Biochemist: A glycine sits in a short loop between helices, in the middle of our site. The target is a MerR family transcriptional regulator from Streptomyces, and the binder is an antibody Fv.

Target sequence: MLTSHDGLCGIGELAERAGVTVKTVRFYSDRGLLPEAARSAGGHRRYGSDALGRLRLIRSLRALGLSVPQVGRVLEEDAAHLRDRQAQCAQGADQAQPA

Starting binder: VH: EVQLQQSGTVLARPGASVKMSCKASGYTSTNFAIHWVKQRPGQGLEWIGTILPSFGFISYNQKFKGKAKLTAVTSASTAYMEVSSLTNEDSAVYYCTRQQSQKIPAFSYWGQGTSVTVSS VL: DVLMTQTPLSLPVSLGDQASISCRSSQSLVDLDFDGVLEWYLQKPGQSPKLLIYKTSNRASGVPDRFSGSGSGTDFTLKISRVEAEDLGVYYCFQNFESLTFGGGTKLEIK

Backbone model:
Amino acid sequence: MLTSHDGLCGIGELAERAGVTVKTVRFYSDRGLLPEAARSAGGHRRYGSDALGRLRLIRSLRALGLSVPQVGRVLEEDAAHLRDRQAQCAQGADQAQPA
Amino acid sequence: EVQLQQSGTVLARPGASVKMSCKASGYTSTNFAIHWVKQRPGQGLEWIGTILPSFGFISYNQKFKGKAKLTAVTSASTAYMEVSSLTNEDSAVYYCTRQQSQKIPAFSYWGQGTSVTVSS
Amino acid sequence: DVLMTQTPLSLPVSLGDQASISCRSSQSLVDLDFDGVLEWYLQKPGQSPKLLIYKTSNRASGVPDRFSGSGSGTDFTLKISRVEAEDLGVYYCFQNFESLTFGGGTKLEIK
């Protein structure tokens, strides 16, 4: 299926965009490191716009030598900082930078 | 080529603490995780903990929580491990190690080991 | 935690023999695009461990062709087609996928 008008994508499209197999995406999704945004009516996994960036971060942390559980702990420890950055972007307050 | 140079042999008394170092030299190593491994005489390898300074991340094997403390000084490319409340069971060789690269995600770089002997 | 069980614990050989070392994990290890699954290390007396095999079957730089790794899931094997004196020591399997765990080691020694 082409890119959905709701901004979500399936596991196959996410895998293609990330340059990995569906097996890799499924593995990290099953472990809770890559949250699904929704399930389709047929039960297929749907991913939001932050999933690609999240997967790339997982890949980077693994490349730096962390185990899968350690990557999970980094992501959990960073959750508040990620939400703060997302809230700041949504409000636009930090985007008003002097030149 | 990366080298991991560890601090020298330690002879210690029970109840003391020892702080050992692992200095990276050669190519850049500031972004990679450093892992610490214990080996008692005639025994196998046991993971102690991991430090990734660029993310402010430290993780311990549960067996070593409260026993080992990991720190790093990134400007000096040096990781440290402190082992406290020493007992005879802490007598071991302690290694630091890190991965080679993203393409070779395996521990190609090992320090020479720091031997710690705890005796009364 | 994933337990890594190596067999045998001691493997006496004559030079020129084939040798086979088994490593079994308590959980299935999954081979992913950017992850290594299983590694093999050799530790000679008085030395640090040295990487032999990464990602189950890839030889590290400078490792002779007589070393080969194979396996998937829970069962992994290191084979040495013709043992030489420089191959003697303790072999460890290792995984950094589910926690960080070493096998108990296999001592390859002359009979």

Structural biologist: That glycine is target G65. Every structure and change in binding here is computed, not measured. HC and LC mark the binder's heavy and light chains, each numbered sequentially, and unprefixed residues are the target's. Each mutant is built on and compared with the incumbent, the best design so far.

Biochemist: LC D31 hydrogen-bonds to K23 through its backbone. Tell me whether LC D31S affects binding.

Structural biologist: It doesn't appear to in the prediction. Serine keeps that bond, which presumably needs no particular side chain. The starting design remains the incumbent.

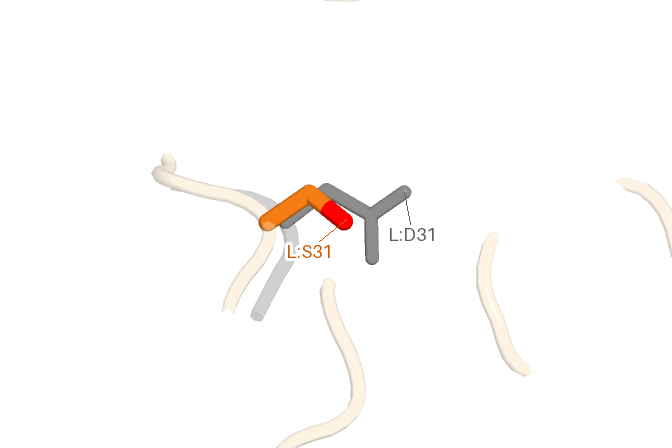
LC D31S, with no target residue near enough to draw; close-ups show old side chains in gray, new ones in orange and target residues in blue. Only one of the repeated predictions is pictured each time, with dashes for its possible hydrogen bonds; some don't hold up in repeat predictions, and the text doesn't count them.

Biochemist: LC E98, in CDR-L3, forms a salt bridge with R31. Will LC E98P let the binder engage more strongly?

Structural biologist: No, less strongly, by the prediction. Proline only grazes P69, and nearby LC N96 loses its hydrogen bonds to R62 and G65. Losing the charge pair and constraining the backbone could both contribute.

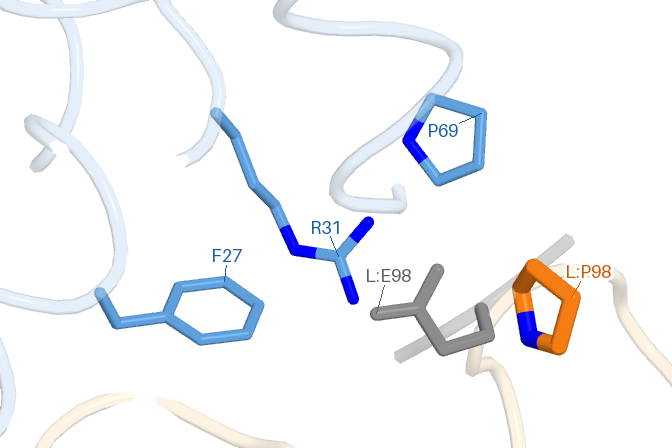
LC E98P with target F27, R31 and P69.

Biochemist: HC F55, in CDR-H2, rests against L57, L61 and V74. Good or bad for binding: HC F55Y?

Structural biologist: Neither, as modelled. Tyrosine covers the same hydrophobic residues, and its hydroxyl seems to add nothing.

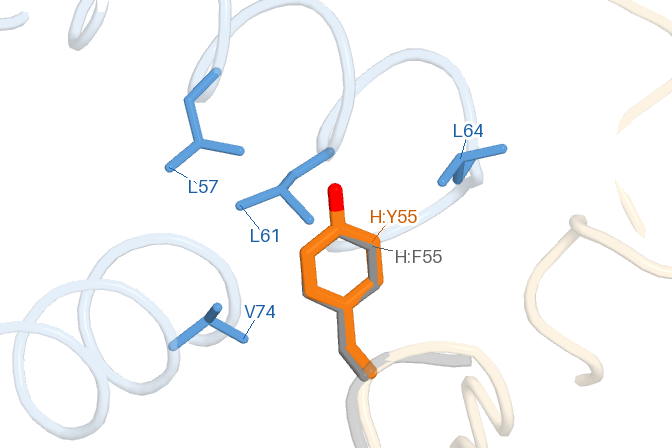
HC F55Y with target L57, L61, L64 and V74.

Biochemist: LC D33, in CDR-L1, contacts V20 and hydrogen-bonds to T21 and T24. What's the likely effect of LC D33E?

Structural biologist: No real change is predicted. Glutamate still bonds to both threonines, so there seems to be room for a longer acid.

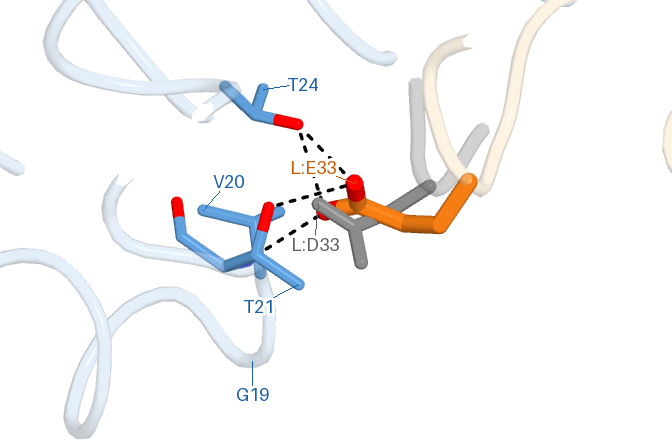
LC D33E with target G19, V20, T21 and T24.

Biochemist: HC N31 grazes L64, HC F57 lies across L66, Q70, R73 and V74, and LC D33 holds those threonines. Tell me whether HC N31D + HC F57N + LC D33S affects binding.

Structural biologist: It seems to: predicted binding weakens. HC D31 still grazes L64. HC N57 keeps V74 and bonds to E77 but leaves the rest of its patch, while LC S33 keeps T24 and loses T21. The missing ring is a plausible cause, though the mutations can't be separated.

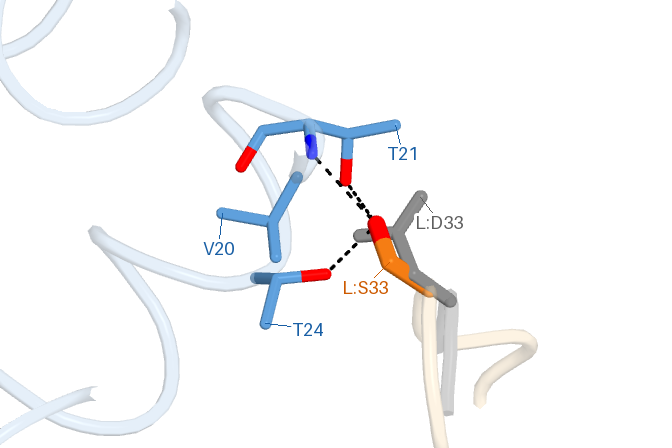
LC D33S with target V20, T21 and T24.

Biochemist: HC P105, in CDR-H3, has no steady contact with the target. Will HC P105L make it engage more strongly?

Structural biologist: Yes, more strongly in the prediction, and this becomes the incumbent. Leucine reaches A63, HC Q99 gains a hydrogen bond to the A63 backbone, and the HC I58 backbone bonds to R73. Covering alanine's methyl group probably helps, and removing proline may let the loop settle differently.

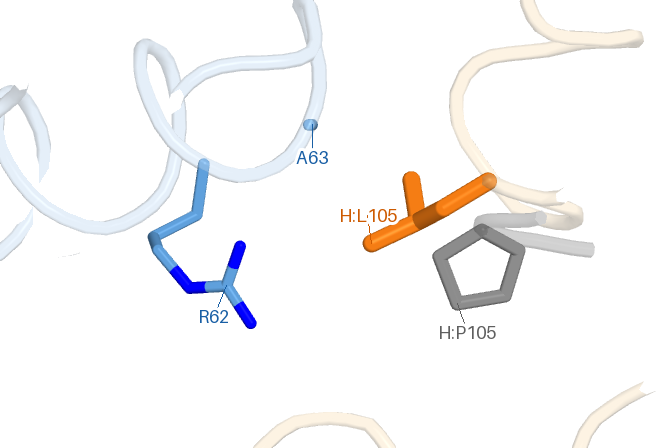
HC P105L with target R62 and A63.

Biochemist: In the same loop, HC S101 just brushes A63. Good or bad: HC S101P?

Structural biologist: Neither, computationally. Proline meets L64, but HC F32 and HC A33 lose their hold on it, which looks like an even trade. We keep HC P105L alone.

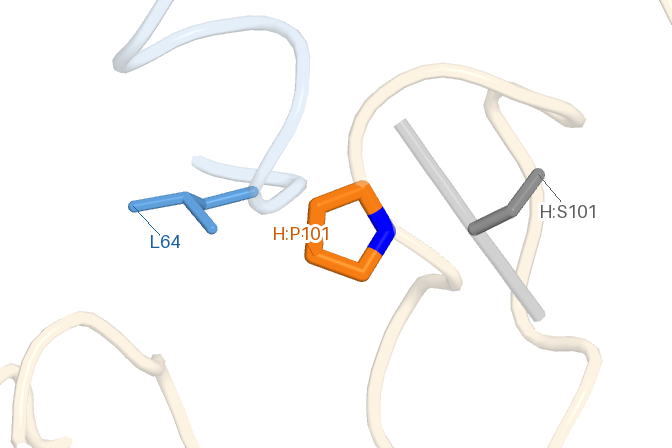
HC S101P with target L64.

Biochemist: HC S59 hydrogen-bonds to Q70 and R73, HC Q99 bonds to the backbone of A63 and G65, and LC V37 skims R62. What's the likely effect of HC S59T + HC Q99L + LC V37R?

Structural biologist: A large predicted loss. HC T59 keeps the R73 bond but not the Q70 one, HC L99 merely leans on G65, and LC R37 finds no steady partner. Leucine's side chain cannot hydrogen-bond to backbone, and the arginine may repel R62, but neither is tested alone.

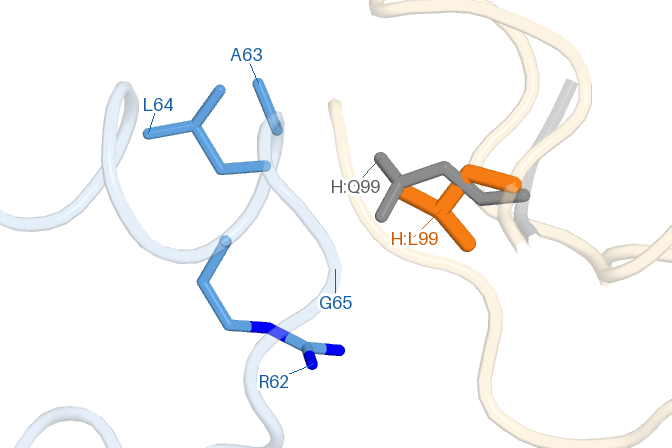
HC Q99L with target R62, A63, L64 and G65.

Biochemist: HC F57 covers its patch around V74, LC D31 now pairs with R62, and LC E98 with R31. Tell me whether HC F57H + LC D31R + LC E98R affects binding.

Structural biologist: It seems to: predicted binding weakens greatly, and the model cannot place the binder with confidence. New contacts are therefore unknown. Putting arginines where acids faced target arginines could well be repulsive, though the histidine may share the blame.

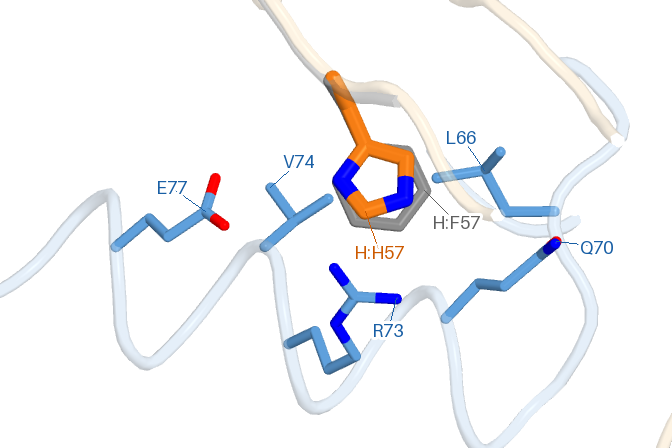
HC F57H, overlaid on the incumbent's pose, with target L66, Q70, R73, V74 and E77.

Biochemist: HC L52 nestles against L64 and L66. Will HC L52F give stronger engagement?

Structural biologist: No, far weaker is the prediction, again without a reliable pose. This mutation stands alone, so I infer that the space beside those leucines is too tight for a ring.

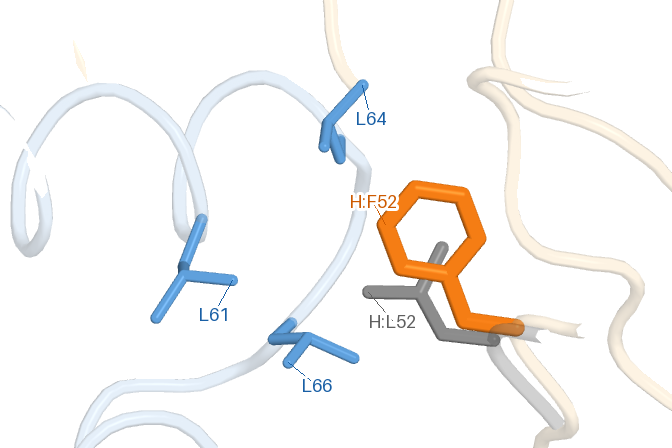
HC L52F, overlaid on the incumbent's pose, with target L61, L64 and L66.

Biochemist: Again, HC N31 grazes L64, HC F57 spans L66, Q70, R73 and V74, and LC E98 pairs with R31. Good or bad: HC N31D + HC F57Y + LC E98F?

Structural biologist: Bad, as predicted. HC D31 stays marginal, HC Y57 loses R73, and LC F98 makes only glancing contacts. The lost salt bridge would fit the LC E98P result, but this mutant doesn't isolate it.

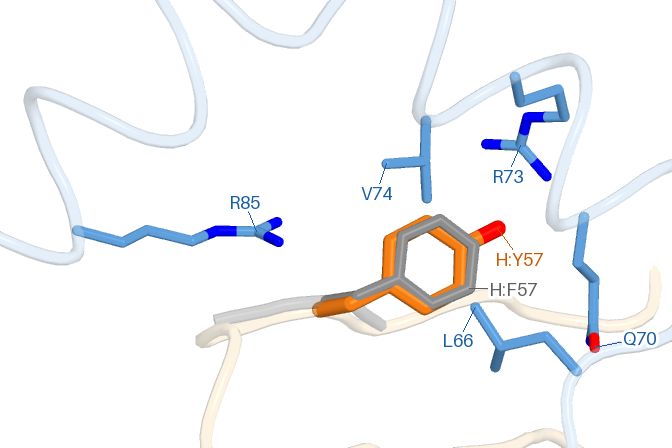
HC F57Y with target L66, Q70, R73, V74 and R85.

Biochemist: HC N31 is at the edge by L64, and LC F34 lies on R62 and A63. LC F97 contacts F27 and V68, with a backbone-to-backbone hydrogen bond to V68. What's the likely effect of HC N31R + LC F34M + LC F97L?

Structural biologist: Likely no real change in predicted binding. HC R31 stays peripheral, LC M34 touches R59 and A63, and LC L97 preserves phenylalanine's contacts. Neither ring seems essential, unless the effects cancel. The incumbent stands.

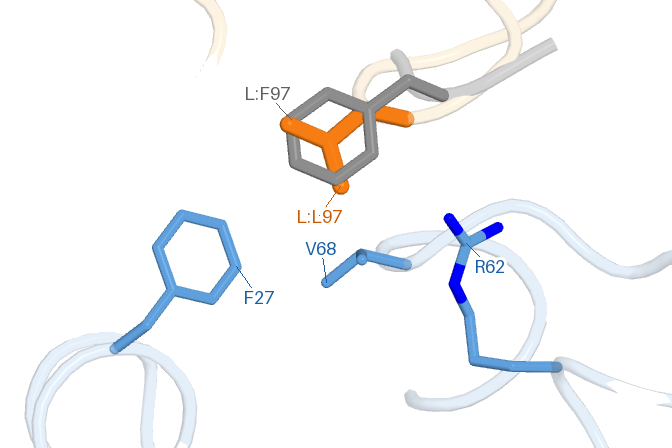
LC F97L with target F27, R62 and V68.

Biochemist: HC L105 sits on A63. Tell me whether HC L105F affects binding.

Structural biologist: It seems to: modelled binding weakens. The ring touches R62 as well as A63, so lost contact doesn't explain it. Leucine outperforms both proline and phenylalanine here, perhaps through a better fit.

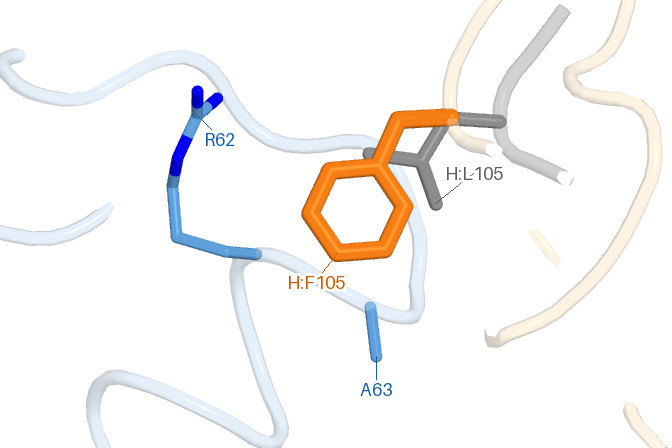
HC L105F with target R62 and A63.

Biochemist: HC F55 currently touches L57, L61 and L64, LC L32 touches K23 and T24, and LC F97 has F27 and V68. Will HC F55R + LC L32V + LC F97L engage more strongly?

Structural biologist: Yes, more strongly by the prediction, and all three pass into the new incumbent. HC R55 stays against L61 and adds a salt bridge to D78. LC V32 moves onto F27, and LC L97 keeps only the backbone bond to V68. Arginine's greasy stem and charged tip plausibly suit that spot, but the credit belongs to the set.

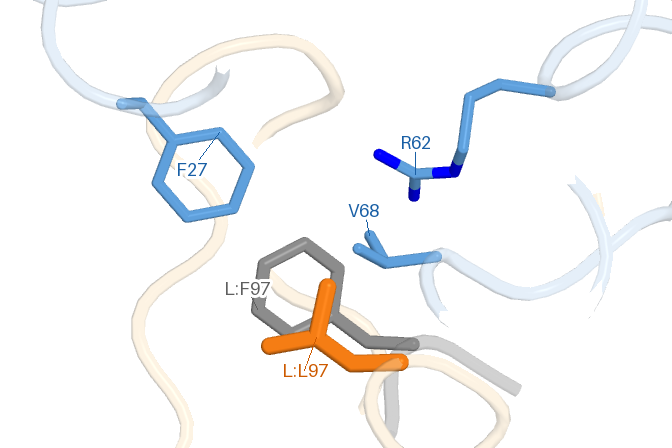
LC F97L with target F27, R62 and V68.

Biochemist: HC F32 contacts L64, HC Q102 contacts A63, and LC D31 pairs with R62. Good or bad: HC F32E + HC Q102R + LC D31W?

Structural biologist: Very bad, in the model. HC E32 still meets L64, HC R102 hardly reaches A63, and LC W31 gives up the salt bridge, only brushing K23. A charge against leucine and the lost pairing are both suspects.

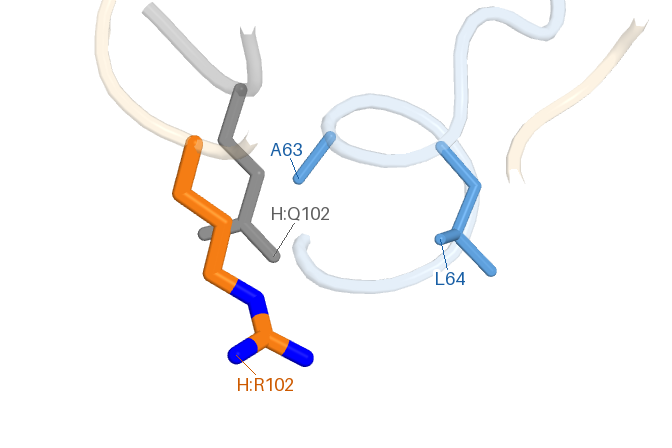
HC Q102R with target A63 and L64.

Biochemist: HC F57 now spans L66, Q70, R73, V74 and E77. What's the likely effect of HC F57L?

Structural biologist: A loss in predicted binding. Leucine retains only V74. With no other mutation present, this suggests that the patch needs a broad ring and hydrophobicity alone won't do.

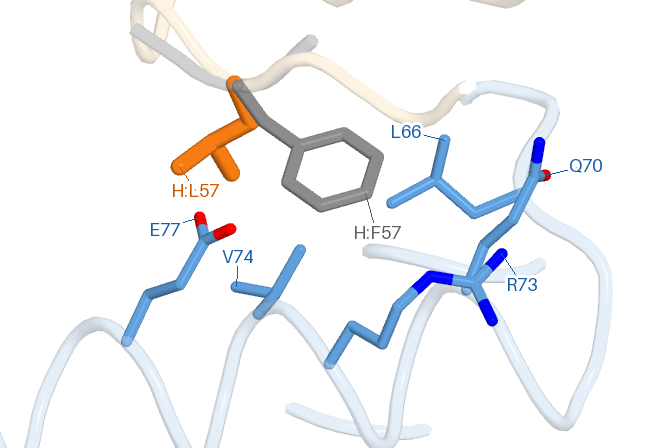
HC F57L with target L66, Q70, R73, V74 and E77.

Biochemist: LC S99 lightly touches S67 and P69. Tell me whether LC S99D affects binding.

Structural biologist: It doesn't appear to in the prediction. Aspartate skims those residues and Q70 without finding a charged partner, so the incumbent is kept.

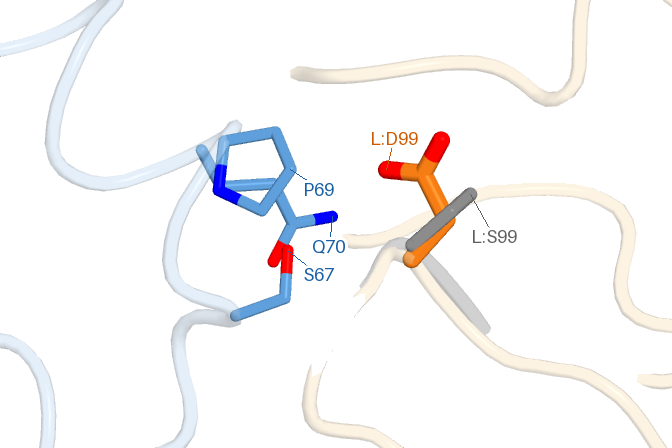
LC S99D with target S67, P69 and Q70.

Biochemist: Which design is best overall?

Structural biologist: The one carrying HC F55R + HC P105L + LC L32V + LC F97L. It is predicted to bind far better than the start, with a confidently modelled interface.

Final binder: VH: EVQLQQSGTVLARPGASVKMSCKASGYTSTNFAIHWVKQRPGQGLEWIGTILPSRGFISYNQKFKGKAKLTAVTSASTAYMEVSSLTNEDSAVYYCTRQQSQKILAFSYWGQGTSVTVSS VL: DVLMTQTPLSLPVSLGDQASISCRSSQSLVDVDFDGVLEWYLQKPGQSPKLLIYKTSNRASGVPDRFSGSGSGTDFTLKISRVEAEDLGVYYCFQNLESLTFGGGTKLEIK

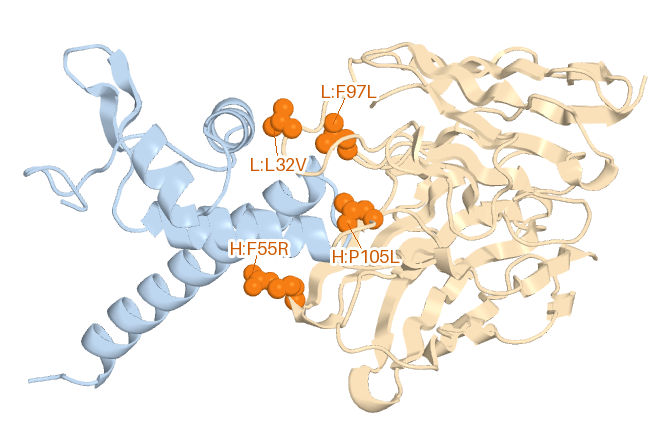
The final complex, with the target in pale blue, the binder in pale orange and side chains that differ from the start as orange spheres.

Biochemist: So what does this target want from a binder?

Structural biologist: The predictions favor a close, largely hydrophobic fit around A63 to L66: leucine at HC 52 and HC 105, with HC F32 against L64. Hydrogen bonds from HC A33 and HC Q99 hold the target backbone there, and the LC 97 backbone holds V68. On the following helix, they favor phenylalanine at HC 57, with HC T50 and HC S59 bonding to Q70.

Around that core, the best model pairs opposite charges: LC E98 with R31, LC D31 with R62, LC D33 with R59, and HC R55 with D78. That arginine's benefit is seen only together with LC V32 and LC L97. HC 101 and LC 99 tolerate the changes tried.

The predictions argue against phenylalanine at HC 52 or HC 105, leucine at HC 57 and proline at LC 98. Less certainly, since the evidence comes from combined mutations, avoid removing HC Q99's hydrogen bonds or placing positive charge opposite the target's arginines.